Shaping a minibinder for a MarR-type protein

How does a small protein grip a surface where oily side chains lie among acids, bases and small hydroxyl groups? It has to cover the hydrocarbon while leaving the polar groups either a partner or access to water. That is the problem posed by this largely helical site on our target, an HTH marR-type domain-containing protein from Eubacteriales.

The target sequence, possibly one domain of the protein: MSKKMTAFGSKFIQTSKAISKKRQKLAETVGLEAAPAVAVMGEKKAKVSRCMVEILLCLDQSKTPQAVRDVSFDTEYSKGMISRCVENLRQQGYVTVERNVQDRRAVCIALTEKAKPVIADFHAKEKEMIETLYAGLNDADIQDLDRILEIVQANIADM

The starting binder, 65 residues in three helices: SEEYQRVYRLYRELKRRIFAASGGSVSEESSDLLDAFGGFRILARANEAFARVLARRLEIAIEAV

The predicted pose of the binder on its target:
Amino acid sequence: MSKKMTAFGSKFIQTSKAISKKRQKLAETVGLEAAPAVAVMGEKKAKVSRCMVEILLCLDQSKTPQAVRDVSFDTEYSKGMISRCVENLRQQGYVTVERNVQDRRAVCIALTEKAKPVIADFHAKEKEMIETLYAGLNDADIQDLDRILEIVQANIADM
Amino acid sequence: SEEYQRVYRLYRELKRRIFAASGGSVSEESSDLLDAFGGFRILARANEAFARVLARRLEIAIEAV
């Protein structure tokens, strides 16, 4: 494999990671703060606030109530961190928490109306970020990417 | 959009399969695969053509796991 192709693969993955990191930083800008009574011991306030926003976004994306383990899986925060951040959100009125009637050890976490402005603010900022990332790209560039990936995938399949 | 929702569901399925196959210990190769799609799926939210590209690539990746 040529050095150019190896450098391209690394650039592709690193660019994807950079996009994810920029989105993650946006979560800090929407202004959710941990309530002192339920603050997570040993964690910075910014990390707790970011986790709280990511929980709201996860619930919004799924469109249905979620268990702690599902939220933990999607956000990649530990179940313990999720449980503490959910309690913070519940006390501030952003989510409701109900026990699952079929599995009383499981809970269902659902958004409230109070969460909608926070989610909308994040999405507006995310839209601005995405528009900036597309600056200088056109539809032909995206079609070229699809064509290139199709060729590479076909070559892989023939190996 | 519908294509973005499809990308979301496919990405989640890919992650689920990788985690199930690994027994909870994800290899560097599998982590790189998830990273390759993780950030770029964010761009799919604003572009239907890009979303279709990613969805097709995700389907292929899922089959390979």

All structures and binding outcomes here come from computation, not measurement. Every substitution is in the binder, and each variant is compared with the parent, the best design so far.

What is your call on phenylalanine 19 to isoleucine: keep, cut, or indifferent? Indifferent; predicted binding is flat, and the parent stays. Both side chains rest against the target's Phe73 from helix 1, so that contact apparently needs no ring. The binder's Lys15 loses its salt bridge to target Glu76 without evident cost.

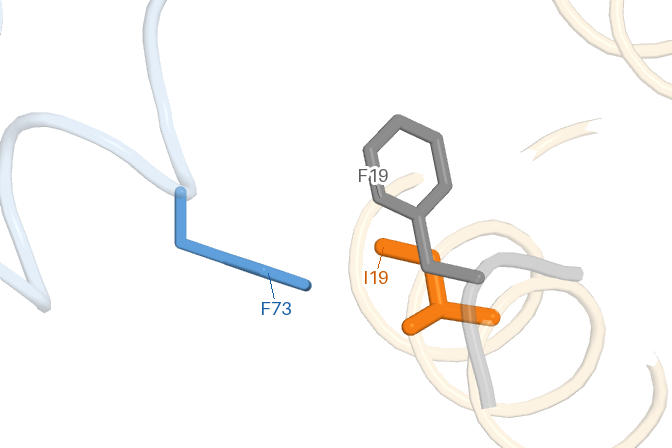
Phenylalanine 19 to isoleucine beside target Phe73, with the old side chain gray, the new one orange and target residues blue. Dashes in these pictures mark polar contacts in a single prediction; some don't hold up in repeat predictions, and the text doesn't count them.

How does phenylalanine 50 to arginine, with arginine 56 to tyrosine, look for binding? Poor; predicted binding deteriorates sharply, and no reliable bound arrangement emerges. In the parent's helix 3, Phe50 lies against target Ile142 and Leu145, while Arg56 pairs with target Glu150. Putting charge among hydrocarbons or removing that pairing could each be responsible.

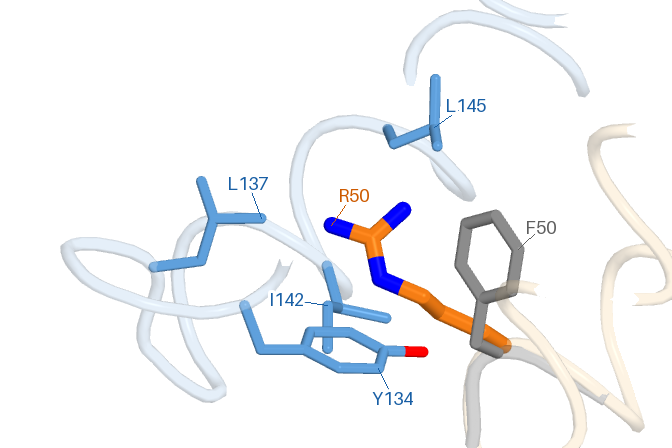
Phenylalanine 50 to arginine, overlaid on the parent's pose near target Tyr134, Leu137, Ile142 and Leu145.

Does glycine 39 to alanine leave binding intact? No, it severely impairs predicted binding, and the binder cannot be placed with confidence. In the parent, Gly39 of helix 2 makes backbone hydrogen bonds to target Ser16 and Ser20. So close an approach probably leaves no room even for a methyl group.

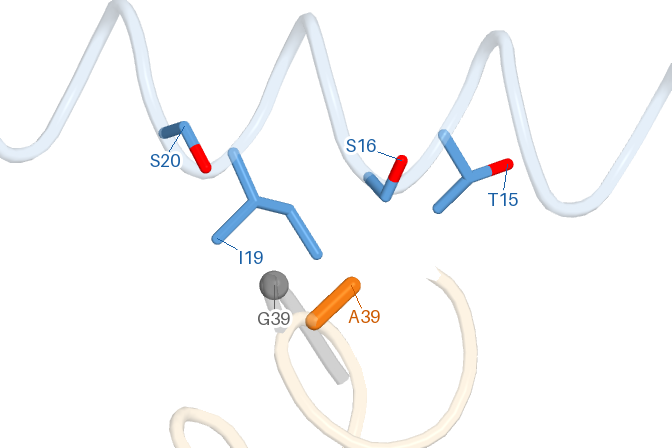
Glycine 39 to alanine near target Thr15, Ser16, Ile19 and Ser20.

How would glycine 39 to asparagine, with arginine 45 to lysine, change engagement with the target? It greatly weakens modelled engagement, leaving no dependable complex. The parent's Arg45 pairs with target Glu126 and touches Ile130. Lysine keeps that charge, so crowding at binder position 39 is the likelier cause, though the two are not separated here.

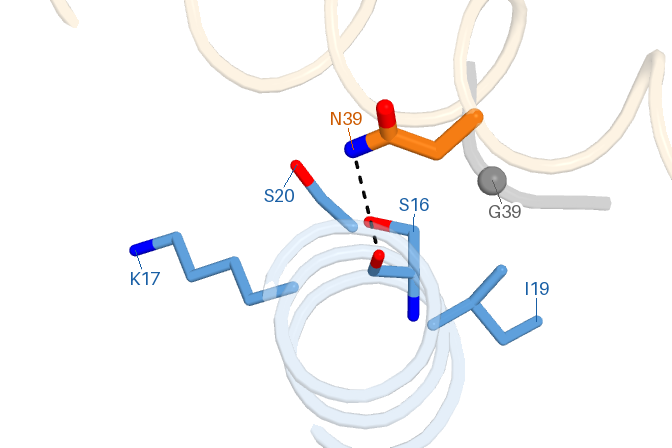
Glycine 39 to asparagine near target Ser16, Lys17, Ile19 and Ser20.

How does arginine 12 to tyrosine, with glycine 38 to methionine, compare with the parent? It is predicted to underperform. On helix 1, Tyr12 still touches target Asp74 but cannot form arginine's salt bridge. On helix 2, Met38 reaches target Lys17 and Ser20, where glycine made little contact. The added packing may fail to repay the lost charge pair, or may itself be unwelcome.

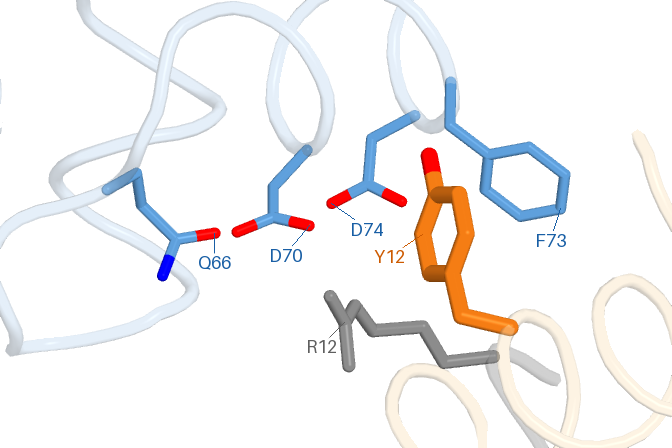
Arginine 12 to tyrosine near target Gln66, Asp70, Phe73 and Asp74.

Does phenylalanine 19 to tyrosine favour or disfavour binding? It favours predicted binding, and this variant becomes the parent. The ring stays against target Phe73, while the added hydroxyl hydrogen-bonds to target Glu76. Tyrosine seems to suit a spot where an aromatic ring and an acid are neighbours.

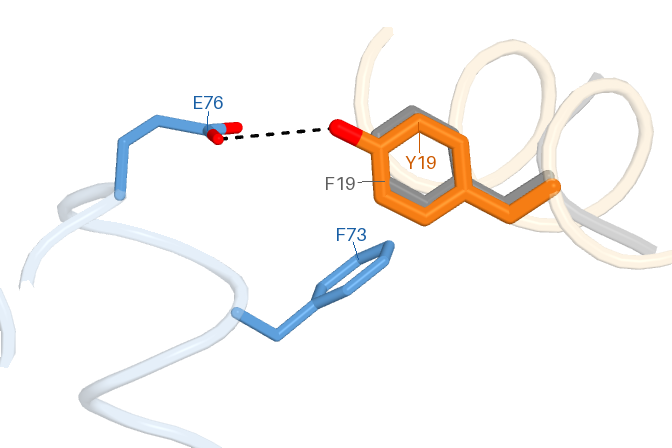
Phenylalanine 19 to tyrosine beside target Phe73 and Glu76.

Keep, cut, or indifferent on isoleucine 42 to aspartate? Cut; computed binding worsens greatly, with no trustworthy placement. Ile42, on helix 2, nestles against target Ile19, Arg23 and Ile130. Even with an arginine nearby, stripping water from a carboxylate between isoleucines is probably too costly.

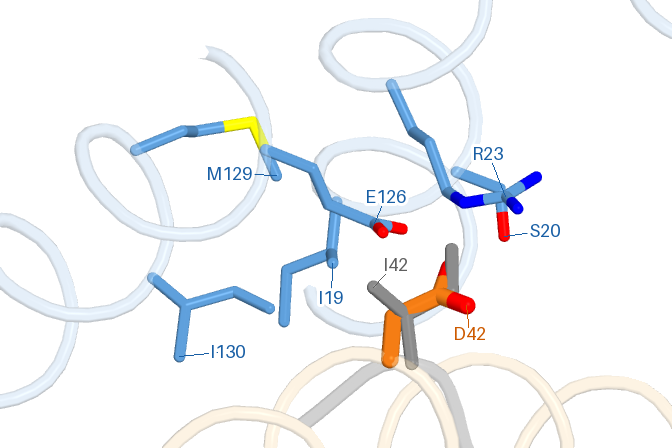
Isoleucine 42 to aspartate among target residues including Ile19, Arg23 and Ile130.

How does leucine 43 to isoleucine look? Poor; predicted binding falls steeply, and the pose becomes uncertain. Leu43, on helix 2, fits against target Ile19, Ile130, Leu133 and Tyr134, with a backbone hydrogen bond to that tyrosine. Isoleucine is just as oily but branches nearer the backbone, suggesting that shape matters here.

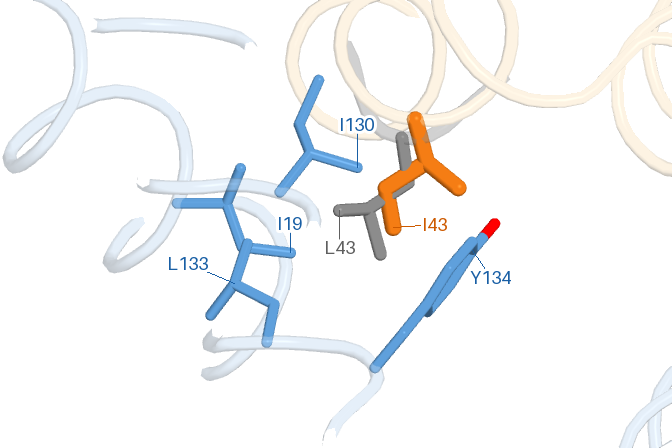
Leucine 43 to isoleucine among target Ile19, Ile130, Leu133 and Tyr134.

Does glycine 38 to glutamine leave binding intact? Yes, essentially untouched in the prediction, so the parent stays. Either residue only grazes target Ser16 and Ser20, and this position appears to have room that its neighbour lacks. The hydrogen bond from binder Tyr19 to target Glu76 disappears, a caution against crediting that bond alone for the earlier gain.

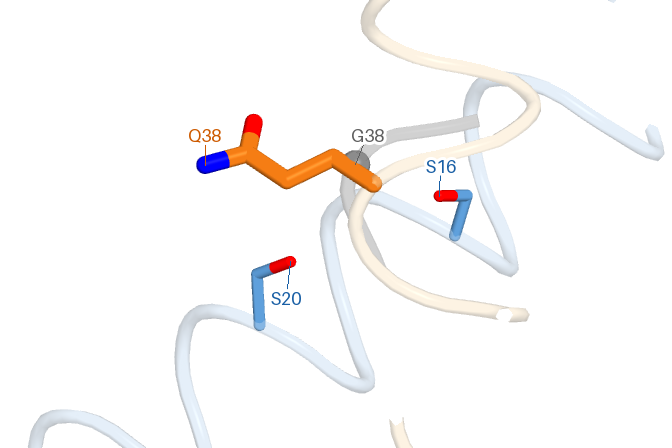
Glycine 38 to glutamine near target Ser16 and Ser20.

How would alanine 46 to glutamate change engagement? It strengthens modelled engagement, and we carry it forward. Alanine, at the end of helix 2, scarcely reaches target Ile130. Glutamate lies against both Ile130 and Lys127 of the target and forms a salt bridge with the lysine, so length and charge may both help. The binder's Arg45 also trades a hydrogen bond with target Gln61 for one with His123.

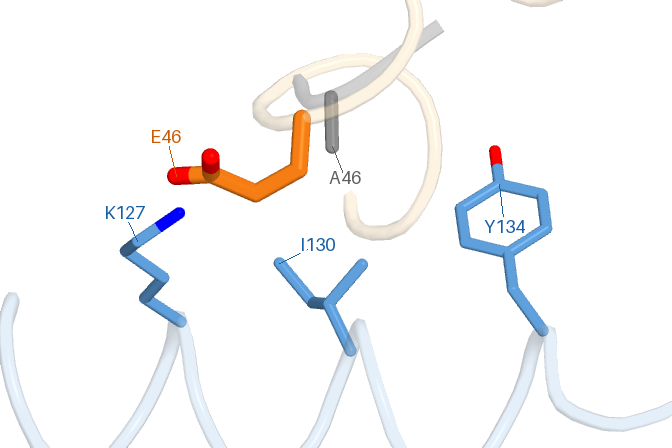
Alanine 46 to glutamate near target Lys127, Ile130 and Tyr134.

How does glutamine 5 to aspartate measure up against the parent? It is predicted to roughly match it, and is not adopted. This helix 1 position exchanges a hydrogen bond to target Gln61 for a salt bridge to target Lys63, apparently an even trade.

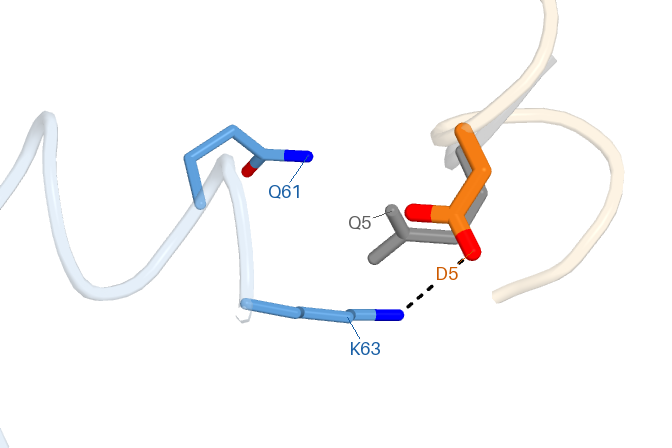
Glutamine 5 to aspartate near target Gln61 and Lys63.

Would you say phenylalanine 37 to leucine favours or disfavours binding? It strongly disfavours predicted binding, and no convincing complex forms. Phe37, on helix 2, only brushes target Ser16, so its contacts do not explain the result. Perhaps the ring supports the binder's own fold.

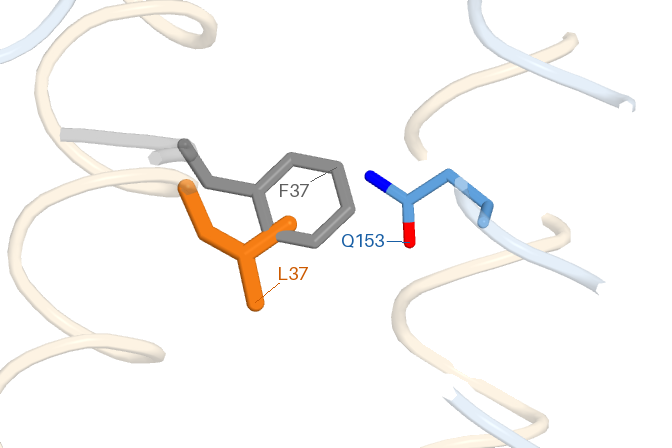
Phenylalanine 37 to leucine, shown with target Gln153.

What is your call on aspartate 35 to phenylalanine, with glutamate 46 to arginine? Cut; predicted binding is far worse. Both helix 2 positions keep their packing partners, but their salt bridges to target Lys17 and Lys127, respectively, are gone, and Arg46 sets a positive charge beside a lysine. Lost charge matching is a plausible cause, though we cannot apportion it between the substitutions.

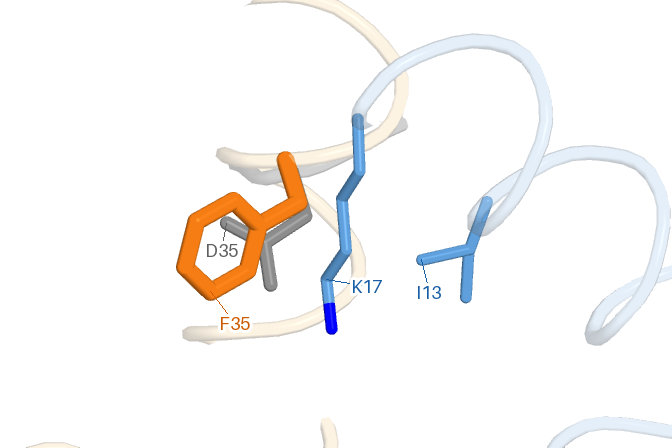
Aspartate 35 to phenylalanine near target Ile13 and Lys17.

How does alanine 49 to leucine, with arginine 56 to lysine, look for binding? Promising: predicted binding improves, and both enter the parent. On helix 3, Ala49 hardly meets target Ile142, whereas leucine settles against Asp139, Ile142 and Gln143. Arg56 only skims target Glu150 in the outgoing parent, while lysine forms salt bridges with both Asp146 and Glu150. Fuller packing, better charge pairing or both could explain the gain.

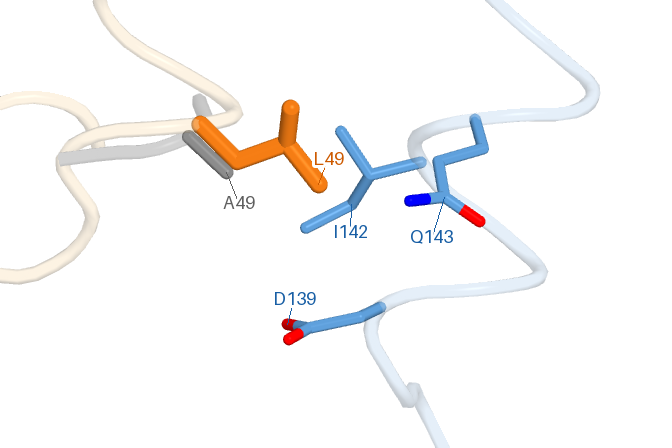
Alanine 49 to leucine near target Asp139, Ile142 and Gln143.

Does glycine 39 to serine, with phenylalanine 40 to tyrosine, leave binding intact? No, it badly impairs computed binding. Ser39 hydrogen-bonds to the backbone of target Ser16 but loses glycine's link to Ser20. Tyr40 keeps the ring's packing against target Phe12, Thr15, Ser16 and Ile19 and bonds to the Phe12 backbone. Meanwhile, binder Asp32 and Asp35 lose contacts, suggesting that the extra bulk unseats helix 2.

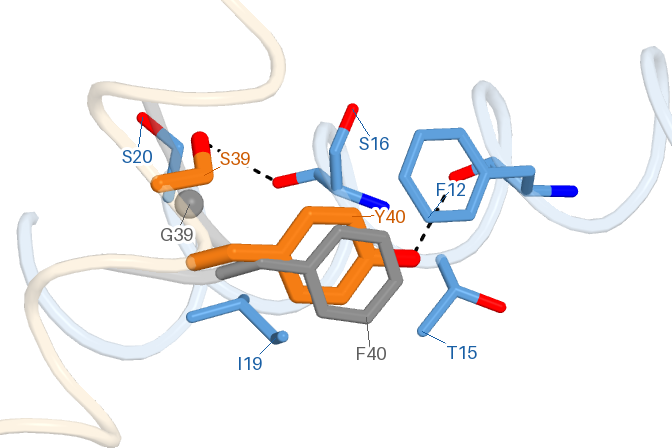
Glycine 39 to serine and phenylalanine 40 to tyrosine near target Phe12, Thr15, Ser16, Ile19 and Ser20.

How would tyrosine 19 to asparagine, with phenylalanine 50 to glutamate, change engagement? It weakens predicted engagement drastically, leaving the binder's position unresolved. The parent's Tyr19 contacts target Phe73 and Glu76, and its Phe50 covers target Ile142. Both rings give way to smaller polar groups, and either loss could matter.

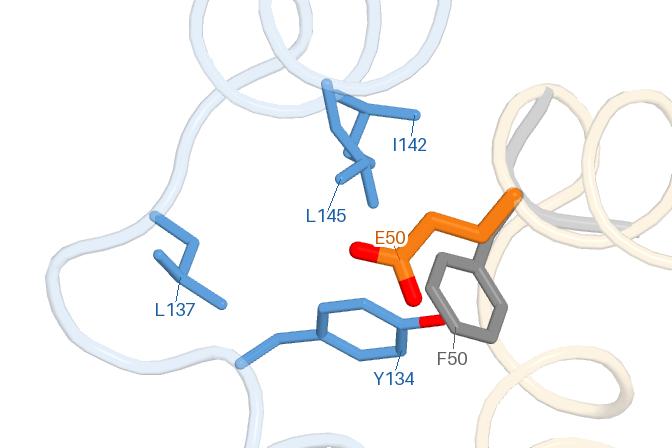
Phenylalanine 50 to glutamate, overlaid on the parent's pose near target Tyr134, Leu137, Ile142 and Leu145.

How does aspartate 35 to methionine, with arginine 57 to isoleucine, compare with the parent? It is expected to underperform. Met35 still touches target Lys17, and Ile57 on helix 3 still touches target Leu149, but their salt bridges to target Lys17 and Glu150 vanish. Packing alone seems an inadequate replacement at one or both positions.

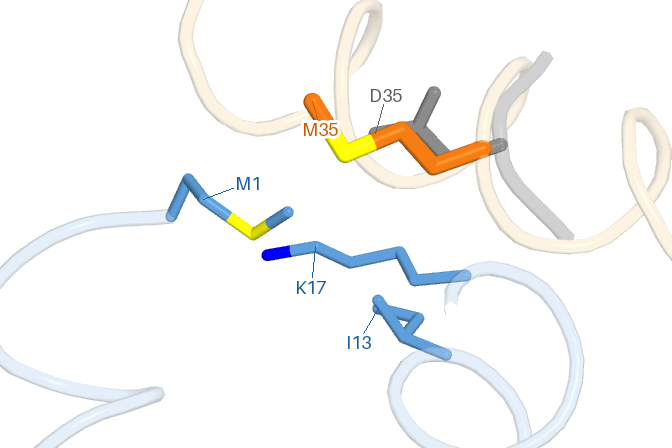
Aspartate 35 to methionine near target Met1, Ile13 and Lys17.

The best design therefore carries phenylalanine 19 to tyrosine, alanine 46 to glutamate, alanine 49 to leucine and arginine 56 to lysine. It is predicted to be far better than the start, with a confidently modelled interface.

Its sequence: SEEYQRVYRLYRELKRRIYAASGGSVSEESSDLLDAFGGFRILARENELFARVLAKRLEIAIEAV

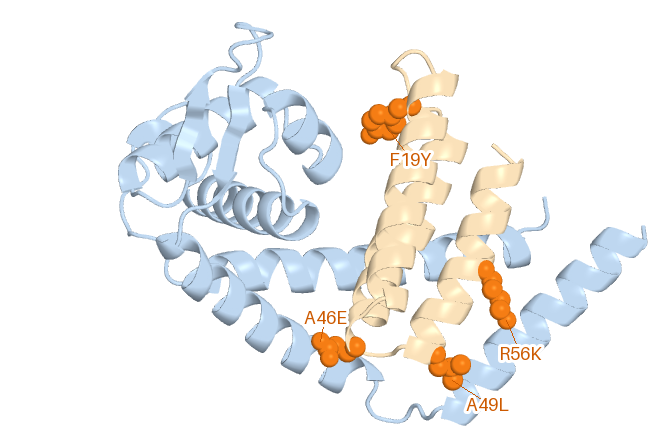
The final complex, with the target pale blue, the binder pale orange and side chains that differ from the start as orange spheres.

So what does this target want? The predictions favour a closely fitted helix 2, with Gly39 against the target's serines and Phe40, Ile42 and Leu43 gathered around target Ile19. They also favour keeping binder Phe37, despite its slight contact. On helix 3, hydrophobic Leu49 and Phe50 cover target Ile142, though neither is tested alone, and on helix 1, Tyr19 suits target Phe73 and Glu76.

Around that core, the predictions favour complementary charges: binder Arg12, Arg45, Lys56 and Arg57 facing target acids, and binder Asp35 and Glu46 beside target lysines. Much of that evidence comes from paired substitutions, and Glu46 keeps its packing but not its salt bridge in the final model. They argue against enlarging binder position 39, changing the branching at 43, putting charge at 42 and probably 50, or trading salt bridges for bulk alone.